# Designing a minibinder for an ArsR family regulator

The target is an ArsR family transcriptional regulator from Thermodesulfobacteriota, possibly a single domain of it.

Target sequence: MRAFIRVMKALSDPGRVKILKMLEHKSMCVCEIQSALKLAQPTVSKHLKTLEDAGLVTCRKQGLWVNYHLNETRENPYAAALLENLGDWLGDDPEVRGLLERLPHIRREDICRKS

Starting binder sequence: SEEDKKEIDSIMKFWMKPIKSMEGKGGFSAKELAREAIQALGAALIKAKKQGQSFKEYWEADDEDFDLDEDDFSDEDLAELRKFMEEFEKKYLQ

Modelled complex:
């Protein structure tokens, strides 16, 4: 019960859904997500924590970077089922399409180098 | 309250699309998931009232004590939950 509701609450924000759609295509660090969504770092970090607590995303430290990606474990079956359907969601949404077209042009080397 | 039910109805309308998309995948039933969602929202409404909060204040707090446990529910609370379930199941569980 809690696992399902946690997932559904996590999906109740358009920004968090956009994060999920982007991560479907590549792993991203916080500053890349900030650049793509034009959101402040605290906002993105909170979104990522909410998504992580719901079992939808996870992260891995690779060098100096914390990279987020979709959670590939099936520990939360509700999250796993929703992630399997993610490709069908919002595929025709122009905002999502615009984000996905920009995604290959967002490079951490160009944006995040000042750490 | 009627304002709280409008907020809950808005949440259910938003949730029904992803719930329906789960039908048949991983063994899930959209009807069963919708019922679980309605029960959770009804329990949260009752807990918010017991704490003197609007549903929105309670739901958006994202509290560690967010708990759907009915152990604290009086017989009156359970009857209220049952009535809520009947009302919202008719709307969403054809």
């Amino acid at each position: 019960m809690r696992a399902f509701i946690r997932v559904m609450k996590a999906l109740s924000d358009p920004g968090r859904v956009k994060i999920l759609k982007m991560l479907e295509h590549k792993s991203m660090c916080v500053c890349e997500i900030q650049s793509a969504l034009k959101l402040a770092q605290p906002t993105v970090s909170k979104h990522l924590k909410t998504l992580e607590d719901a079992g939808l995303v996870t992260c891995r430290k690779q060098g100096l970077w914390v990279n987020y990606h979709l959670n590939e474990t099936r520990e939360n079956p509700y999250a796993a089922a929703l992630l399997e359907n993610l490709g069908d969601w919002l595929g025709d949404d122009p905002e999502v399409r615009g984000l996905l077209e920009r995604l290959p042009h967002i490079r951490r080397e160009d944006i995040c180098r000042k750490s | 309250s009627e304002e709280d039910k409008k907020e809950i109805d808005s949440i259910m309308k938003f949730w029904m699309k992803p719930i329906k998309s789960m039908e048949g995948k991983g063994g899930f039933s959209a009807k069963e998931l919708a019922r679980e969602a309605i029960q959770a929202l009804g329990a949260a409404l009752i807990k918010a009232k017991k704490q003197g909060q609007s549903f929105k204040e309670y739901w958006e707090a994202d509290d560690e004590d967010f708990d759907l446990d009915e152990d604290d529910f009086s017989d009156e609370d359970l009857a209220e939950l049952r009535k809520f379930m009947e009302e919202f199941e008719k709307k969403y569980l054809q």

All structures and binding outcomes here come from computational predictions, and none is measured.

## Design 1: Leu33Val/Asp67Tyr

In the starting binder, our initial running best, Leu33 of helix 2 rests against target Phe4 and Tyr78, while loop residue Asp67 forms a salt bridge with target Arg2. According to the prediction, the Leu33Val/Asp67Tyr variant binds the target worse than the running best.

The shorter valine reaches only Phe4, and tyrosine touches Arg2 without pairing charges. The pose shifts, and binder Trp15 loses hydrogen bonds to target Met8 and Ser12. Either substitution could be responsible, and neither is kept.

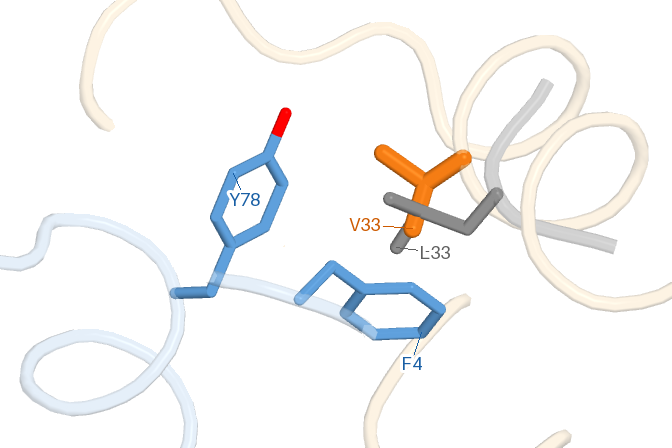
Leu33Val beside target Phe4 and Tyr78, with the old side chain gray, the new one orange and target residues blue. Throughout, dashed lines are the polar contacts of just the one model drawn; the text counts only contacts that most of the models share.

## Design 2: Phe14Gln

Binder Phe14, in helix 1, lies against target Leu11 and Ser12. Predicted binding affinity following Phe14Gln turns out higher.

Glutamine only grazes Ser12, so the contacts do not explain the gain. This design becomes the running best.

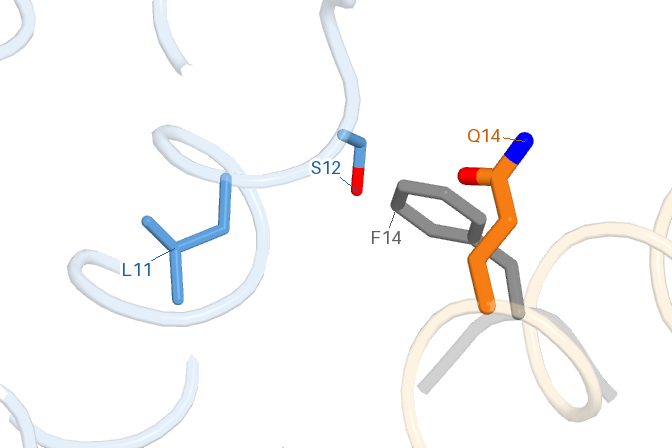
Phe14Gln with target Leu11 and Ser12.

## Design 3: Phe28Met/Glu36Gln

The binder's loop residue Phe28 covers target Pro77, Tyr78 and Ala81, and Glu36 of helix 2 touches target Phe4. The computed verdict on Phe28Met/Glu36Gln is reduced binding.

In a shifted pose, both new side chains meet target Met1 instead, and binder Trp15 and Lys25 lose hydrogen bonds. These losses may outweigh the new packing. The pair is dropped.

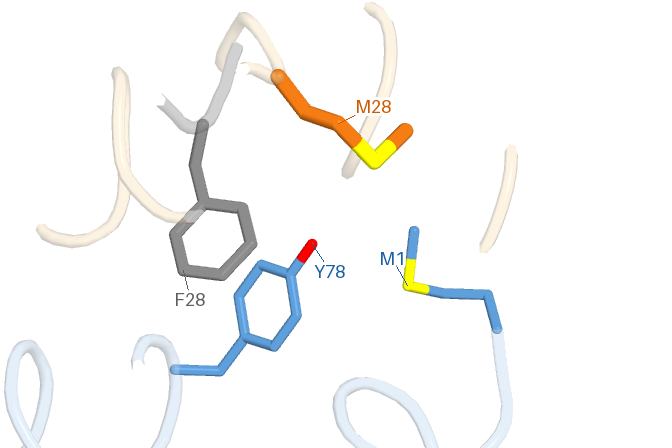
Phe28Met with target Met1 and Tyr78, the old binder laid onto the new pose.

## Design 4: Leu33Met/Leu68Tyr

Binder Leu33 spans target Phe4 and Tyr78, and loop residue Leu68 touches target Ile5. The Leu33Met/Leu68Tyr variant is predicted to bind far worse than the running best.

Methionine keeps only Tyr78, tyrosine merely brushes target Arg2, and binder Met22 loses Tyr78. Poorer hydrophobic packing at both sites is a plausible cause, so the leucines stay.

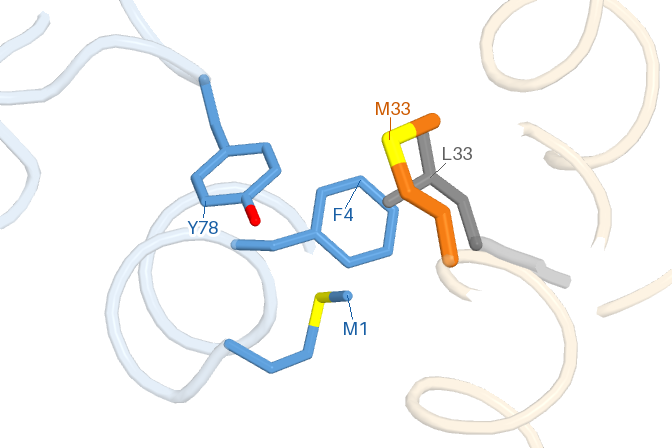
Leu33Met with target Met1, Phe4 and Tyr78.

## Design 5: Lys17Phe/Lys25Val

Binder Lys17, in helix 1, hardly reaches target Trp89, while Lys25, in the following loop, hydrogen-bonds to target Asn85. Modelled affinity following Lys17Phe/Lys25Val turns out much higher.

The pose shifts. Phenylalanine lies against target Asn85, Asp88 and Trp89, valine meets target Pro77 and Tyr78, and binder Gln14 now hydrogen-bonds to the backbone of target Leu11. Replacing flexible, charged side chains with nonpolar ones probably buries more hydrophobic surface, though we cannot divide the credit. Both substitutions enter the running best.

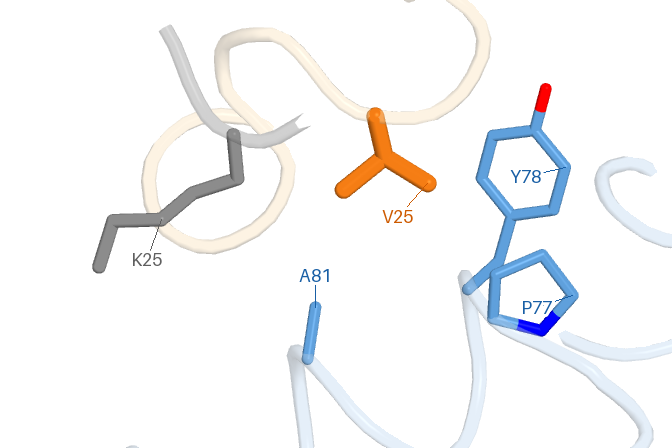
Lys25Val with target Pro77, Tyr78 and Ala81, the old binder laid onto the new pose.

## Design 6: Pro18Tyr/Leu33Tyr

Binder Pro18, in helix 1, nestles among target Leu11, Leu82 and Trp89, and Leu33 touches target Phe4 and Tyr78. The predicted verdict on Pro18Tyr/Leu33Tyr is greatly reduced binding.

Tyr18 gains target Met8 and a hydrogen bond to the Leu11 backbone but loses Leu82, while Tyr33 adds target Met1. Binder Ile11 and Trp15 give up some packing. The large rings may disturb a close fit, and they are discarded: new contacts need not mean a better interface.

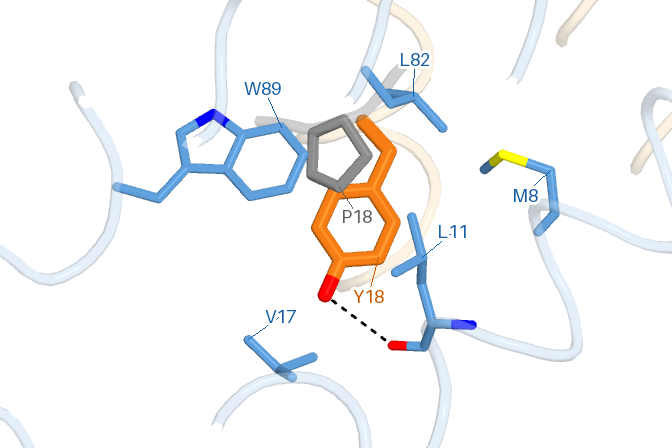
Pro18Tyr with target Met8, Leu11, Val17, Leu82 and Trp89.

## Design 7: Val25Phe/Glu36Phe

Binder Val25 sits against target Pro77 and Tyr78, and Glu36 against target Met1 and Phe4. According to the prediction, the Val25Phe/Glu36Phe variant binds worse than the running best.

Phe25 adds target Ala81, but Phe36 loses Phe4 and binder Leu33 loses Tyr78. The added bulk seems to cost neighbouring contacts, and the running best stands.

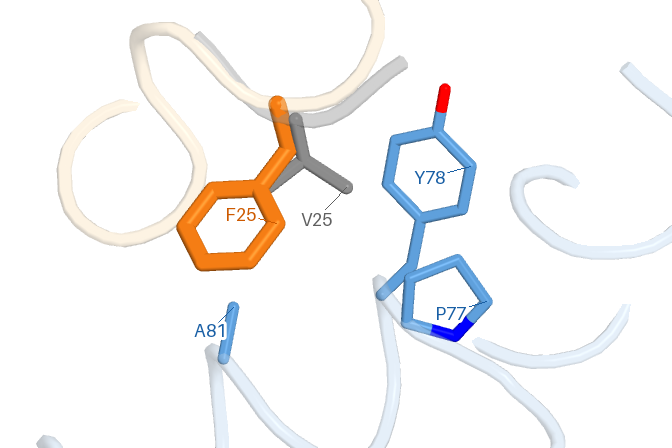
Val25Phe with target Pro77, Tyr78 and Ala81.

## Design 8: Met22Ile/Glu36Tyr

Binder Met22, in helix 1, reaches target Phe4, Met8 and Tyr78, while Glu36 touches target Met1 and Phe4. Computed affinity following Met22Ile/Glu36Tyr turns out lower.

Isoleucine trades Met8 for target Leu82, tyrosine keeps the glutamate's partners, and binder Leu33 again loses Tyr78. Unbranched methionine may fit this hydrophobic patch better, but the tyrosine could equally be at fault. Neither is kept.

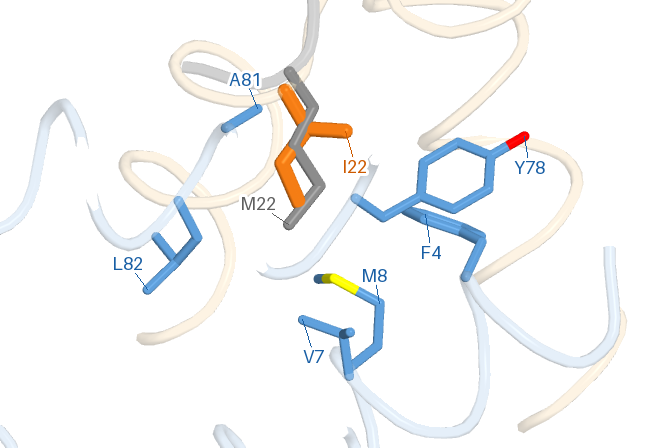
Met22Ile with target Phe4, Val7, Met8, Tyr78, Ala81 and Leu82.

## Design 9: Asp63Arg

The binder's loop residue Asp63 lies near target Asp53, a like charge. The modelled verdict on Asp63Arg is essentially unchanged binding.

Arginine removes that pairing but only skims target Lys9. Repulsion at this site presumably costs little, perhaps because water screens it. Asp63 stays.

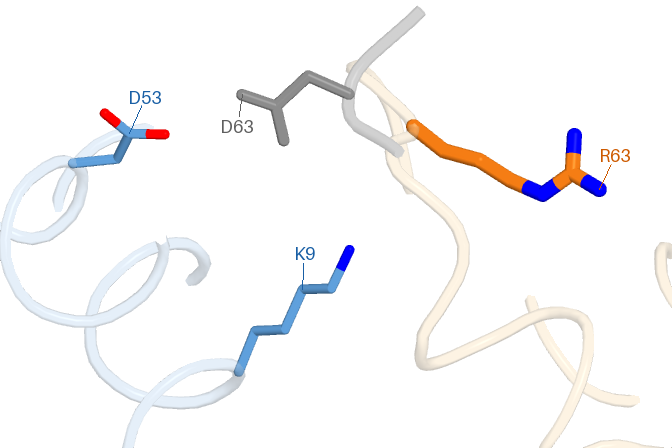
Asp63Arg with target Lys9 and Asp53.

## Design 10: Ser21Ala/Phe28Lys

Binder Ser21, in helix 1, touches target Asn85, and Phe28 now rests on target Met1. The Ser21Ala/Phe28Lys variant is predicted to bind better than the running best.

Alanine keeps the Asn85 contact, while lysine lands near target Arg2, a like charge. Elsewhere, binder Asp63 gains a salt bridge to target Arg6, and binder Phe66 reaches Met1. Those gains, or alanine's preference for helices, may help, but the cause is unclear. This design becomes the running best.

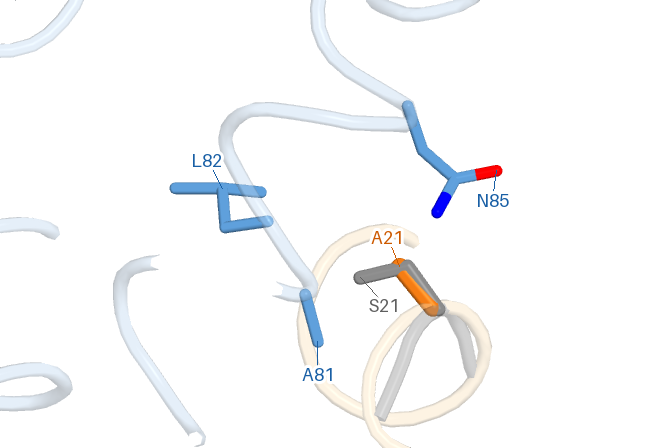
Ser21Ala with target Ala81, Leu82 and Asn85.

## Design 11: Phe66Leu

The binder's loop residue Phe66 lies against target Met1 and Lys9. Predicted affinity following Phe66Leu turns out about the same.

Leucine keeps both partners, suggesting that the ring is dispensable. Binder Asp63 gains a salt bridge to Lys9 as binder Asp62 loses one to target Lys46. The running best retains Phe66.

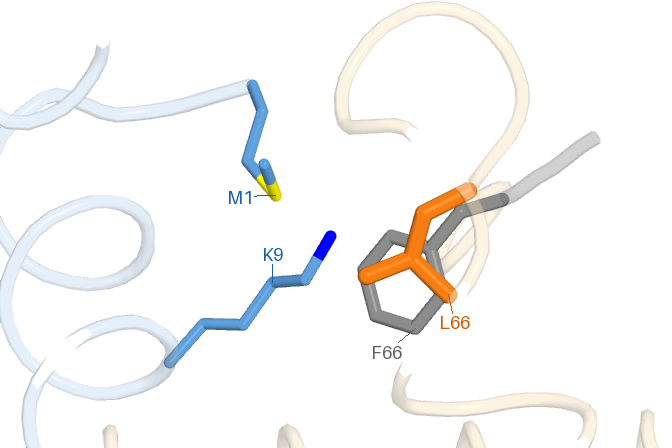
Phe66Leu with target Met1 and Lys9.

## Design 12: Phe17Tyr

Binder Phe17 covers target Asn85, Asp88 and Trp89. The computed verdict on Phe17Tyr is little or no change in binding.

Tyrosine preserves this packing and adds a hydrogen bond to the Asn85 backbone. The ring probably does the useful work, since a new hydrogen bond often just replaces one to water. Phe17 stays.

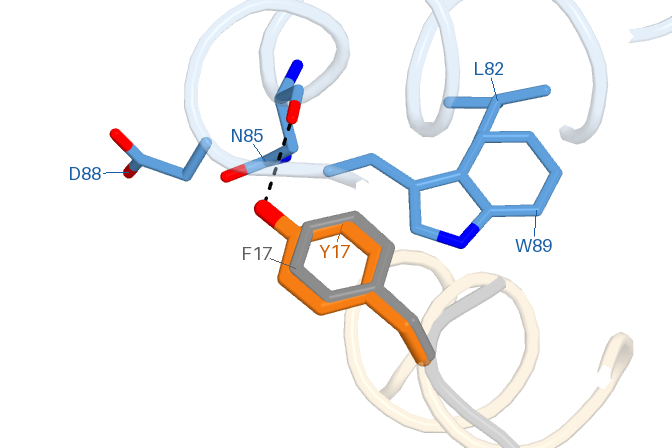
Phe17Tyr with target Leu82, Asn85, Asp88 and Trp89.

## Design 13: Phe66Val

We return to binder Phe66 and its partners, target Met1 and Lys9. According to the prediction, the Phe66Val variant binds about as well as the running best.

Valine reaches only Met1, and the salt bridges rearrange as they did with leucine. Side-chain size seems to matter little here. The running best is unchanged.

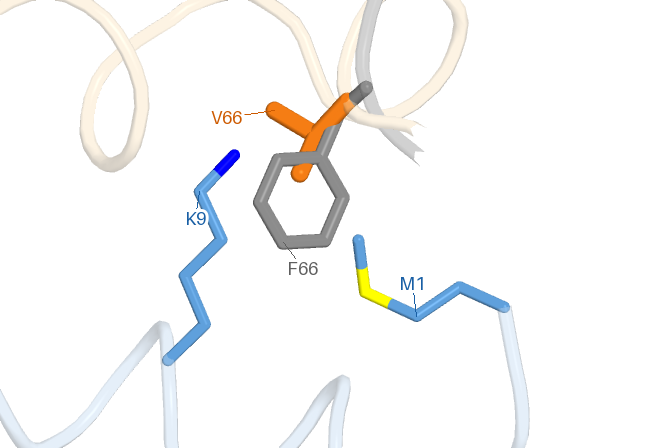
Phe66Val with target Met1 and Lys9.

## Design 14: Phe17Tyr/Ala37Leu

Binder Phe17 contacts target Asn85, Asp88 and Trp89, and Ala37 of helix 2 touches target Phe4. Modelled affinity following Phe17Tyr/Ala37Leu turns out far lower.

Tyrosine makes the same contacts as in Design 12, where it was neutral alone, which points to Ala37Leu. Leucine reaches beyond Phe4 to target Met8, while binder Gln14 and Trp15 lose their hydrogen bonds to the target backbone. The larger side chain probably wedges helix 1 out of position. The pair is dropped.

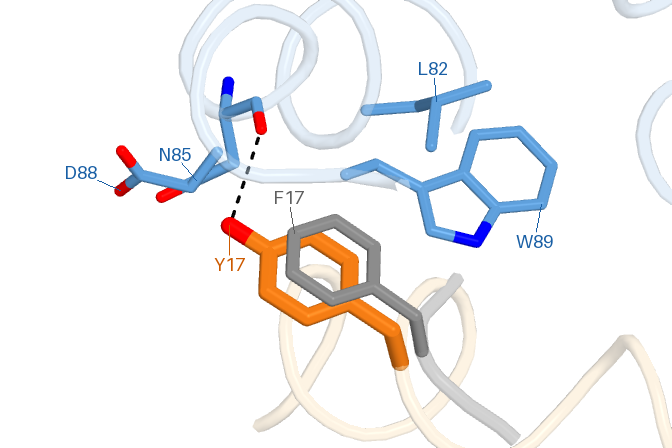
Phe17Tyr with target Leu82, Asn85, Asp88 and Trp89.

## Design 15: Phe17Ile/Trp59Gln

Binder Phe17 spans target Asn85, Asp88 and Trp89, while Trp59 of helix 3 both touches and hydrogen-bonds to target Lys9 and Ser12. The predicted verdict on Phe17Ile/Trp59Gln is sharply reduced binding.

Isoleucine retains only Trp89, and glutamine only the hydrogen bond to Ser12. Binder Gln14 also loses its hold on target Leu11 and Val17. Removing broad aromatic surfaces likely explains the loss, in unknown shares. Both rings stay.

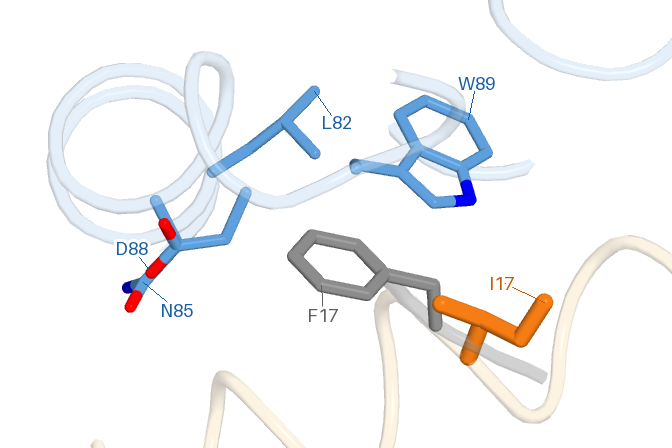
Phe17Ile with target Leu82, Asn85, Asp88 and Trp89.

## Design 16: Gln14Val/Phe17Gln

Binder Gln14 hydrogen-bonds to the backbone of target Leu11 and touches target Val17, while Phe17 lies over target Asn85, Asp88 and Trp89. The Gln14Val/Phe17Gln variant is predicted to bind worse than the running best.

Valine, whose side chain cannot hydrogen-bond, meets Trp89 instead. Gln17 keeps Trp89 and bonds to the Asp88 backbone, but loses Asn85. These contacts apparently fail to replace the old ones, and neither substitution is kept.

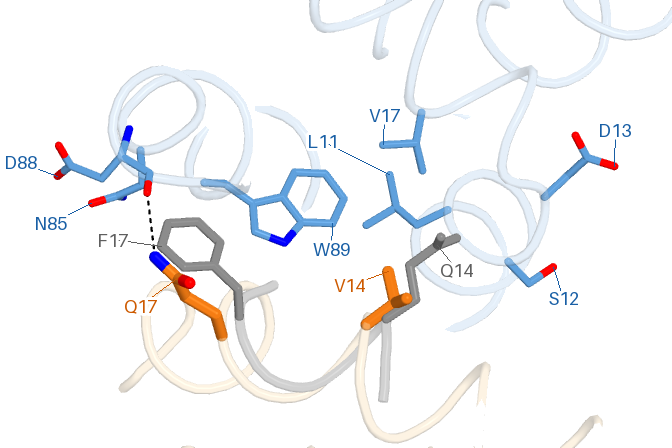
Gln14Val/Phe17Gln with target Leu11, Ser12, Asp13, Val17, Asn85, Asp88 and Trp89.

## Design 17: Gln14Arg/Pro18Arg

Binder Gln14 engages target Leu11 and Val17, and Pro18 sits among target Leu11, Leu82 and Trp89. Computed affinity following Gln14Arg/Pro18Arg turns out far lower.

The variant cannot be placed reliably on the target, so we have no contacts to read. Long, charged side chains are plausibly hard to accommodate on this largely hydrophobic surface. The running best stands.

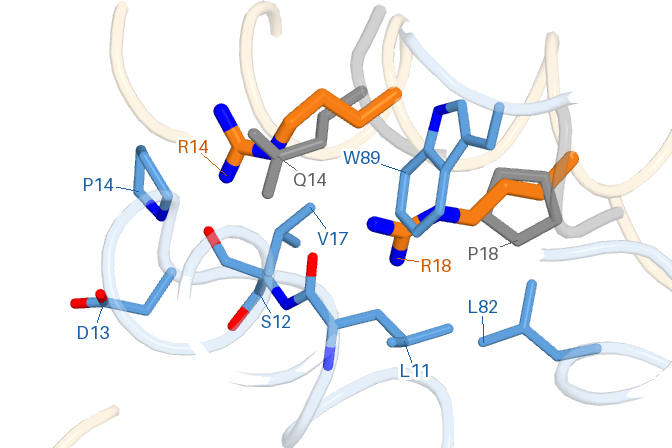
Gln14Arg/Pro18Arg laid onto the earlier design's pose, with target Leu11, Ser12, Asp13, Pro14, Val17, Leu82 and Trp89.

## Design 18: Ala34Thr/Leu78Met

Neither binder Ala34, in helix 2, nor binder Leu78, in helix 4, makes lasting contact with the target. The modelled verdict on Ala34Thr/Leu78Met is practically unchanged binding.

The new side chains also stay clear of the target, which probably explains the result. Neither is carried forward.

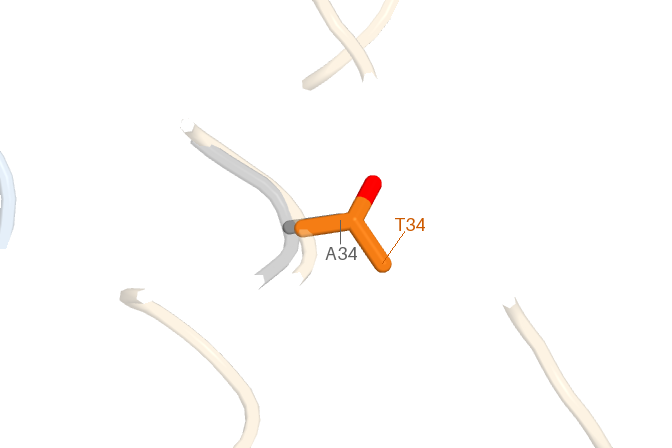
Ala34Thr, with no target residue close enough to draw.

## The final design

The overall best is Design 10, carrying Phe14Gln/Lys17Phe/Ser21Ala/Lys25Val/Phe28Lys. It is predicted to bind far better than the starting binder, with a confidently modelled interface.

Final binder sequence: SEEDKKEIDSIMKQWMFPIKAMEGVGGKSAKELAREAIQALGAALIKAKKQGQSFKEYWEADDEDFDLDEDDFSDEDLAELRKFMEEFEKKYLQ

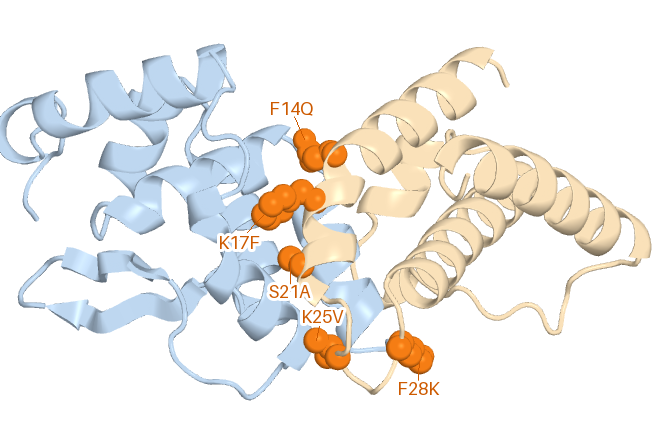
The whole final complex, with the target pale blue, the binder pale orange and the side chains that differ from the start as orange spheres.

## What this target wants from a binder

The predictions favor a close fit of binder helix 1 against the hydrophobic surface formed by target Phe4, Met8, Leu11, Tyr78, Leu82 and Trp89. On the binder, they favor glutamine at 14 to reach the target's Leu11 backbone, and phenylalanine or tyrosine at 17 to cover its Trp89. Compact Pro18, Ala21 and Val25 and flexible Met22 complete this face. Binder Trp15, never varied, lies against target Met8, Leu11 and Ser12, and Trp59 holds target Lys9 and Ser12.

Around target Phe4, the predictions favor keeping binder Leu33, Glu36 and a small residue at 37. Every design altering these positions is predicted to bind worse, although each carries a second substitution. The loop is more forgiving: binder position 63 accepts either charge, and 66 accepts smaller hydrophobic residues.

The changes to avoid, on these predictions, are added bulk at binder positions 18 and 37, arginines together at 14 and 18, and loss of the aromatic rings at 17 and 59. Most of this evidence comes from paired substitutions, so it is firmer for the combinations than for any one residue.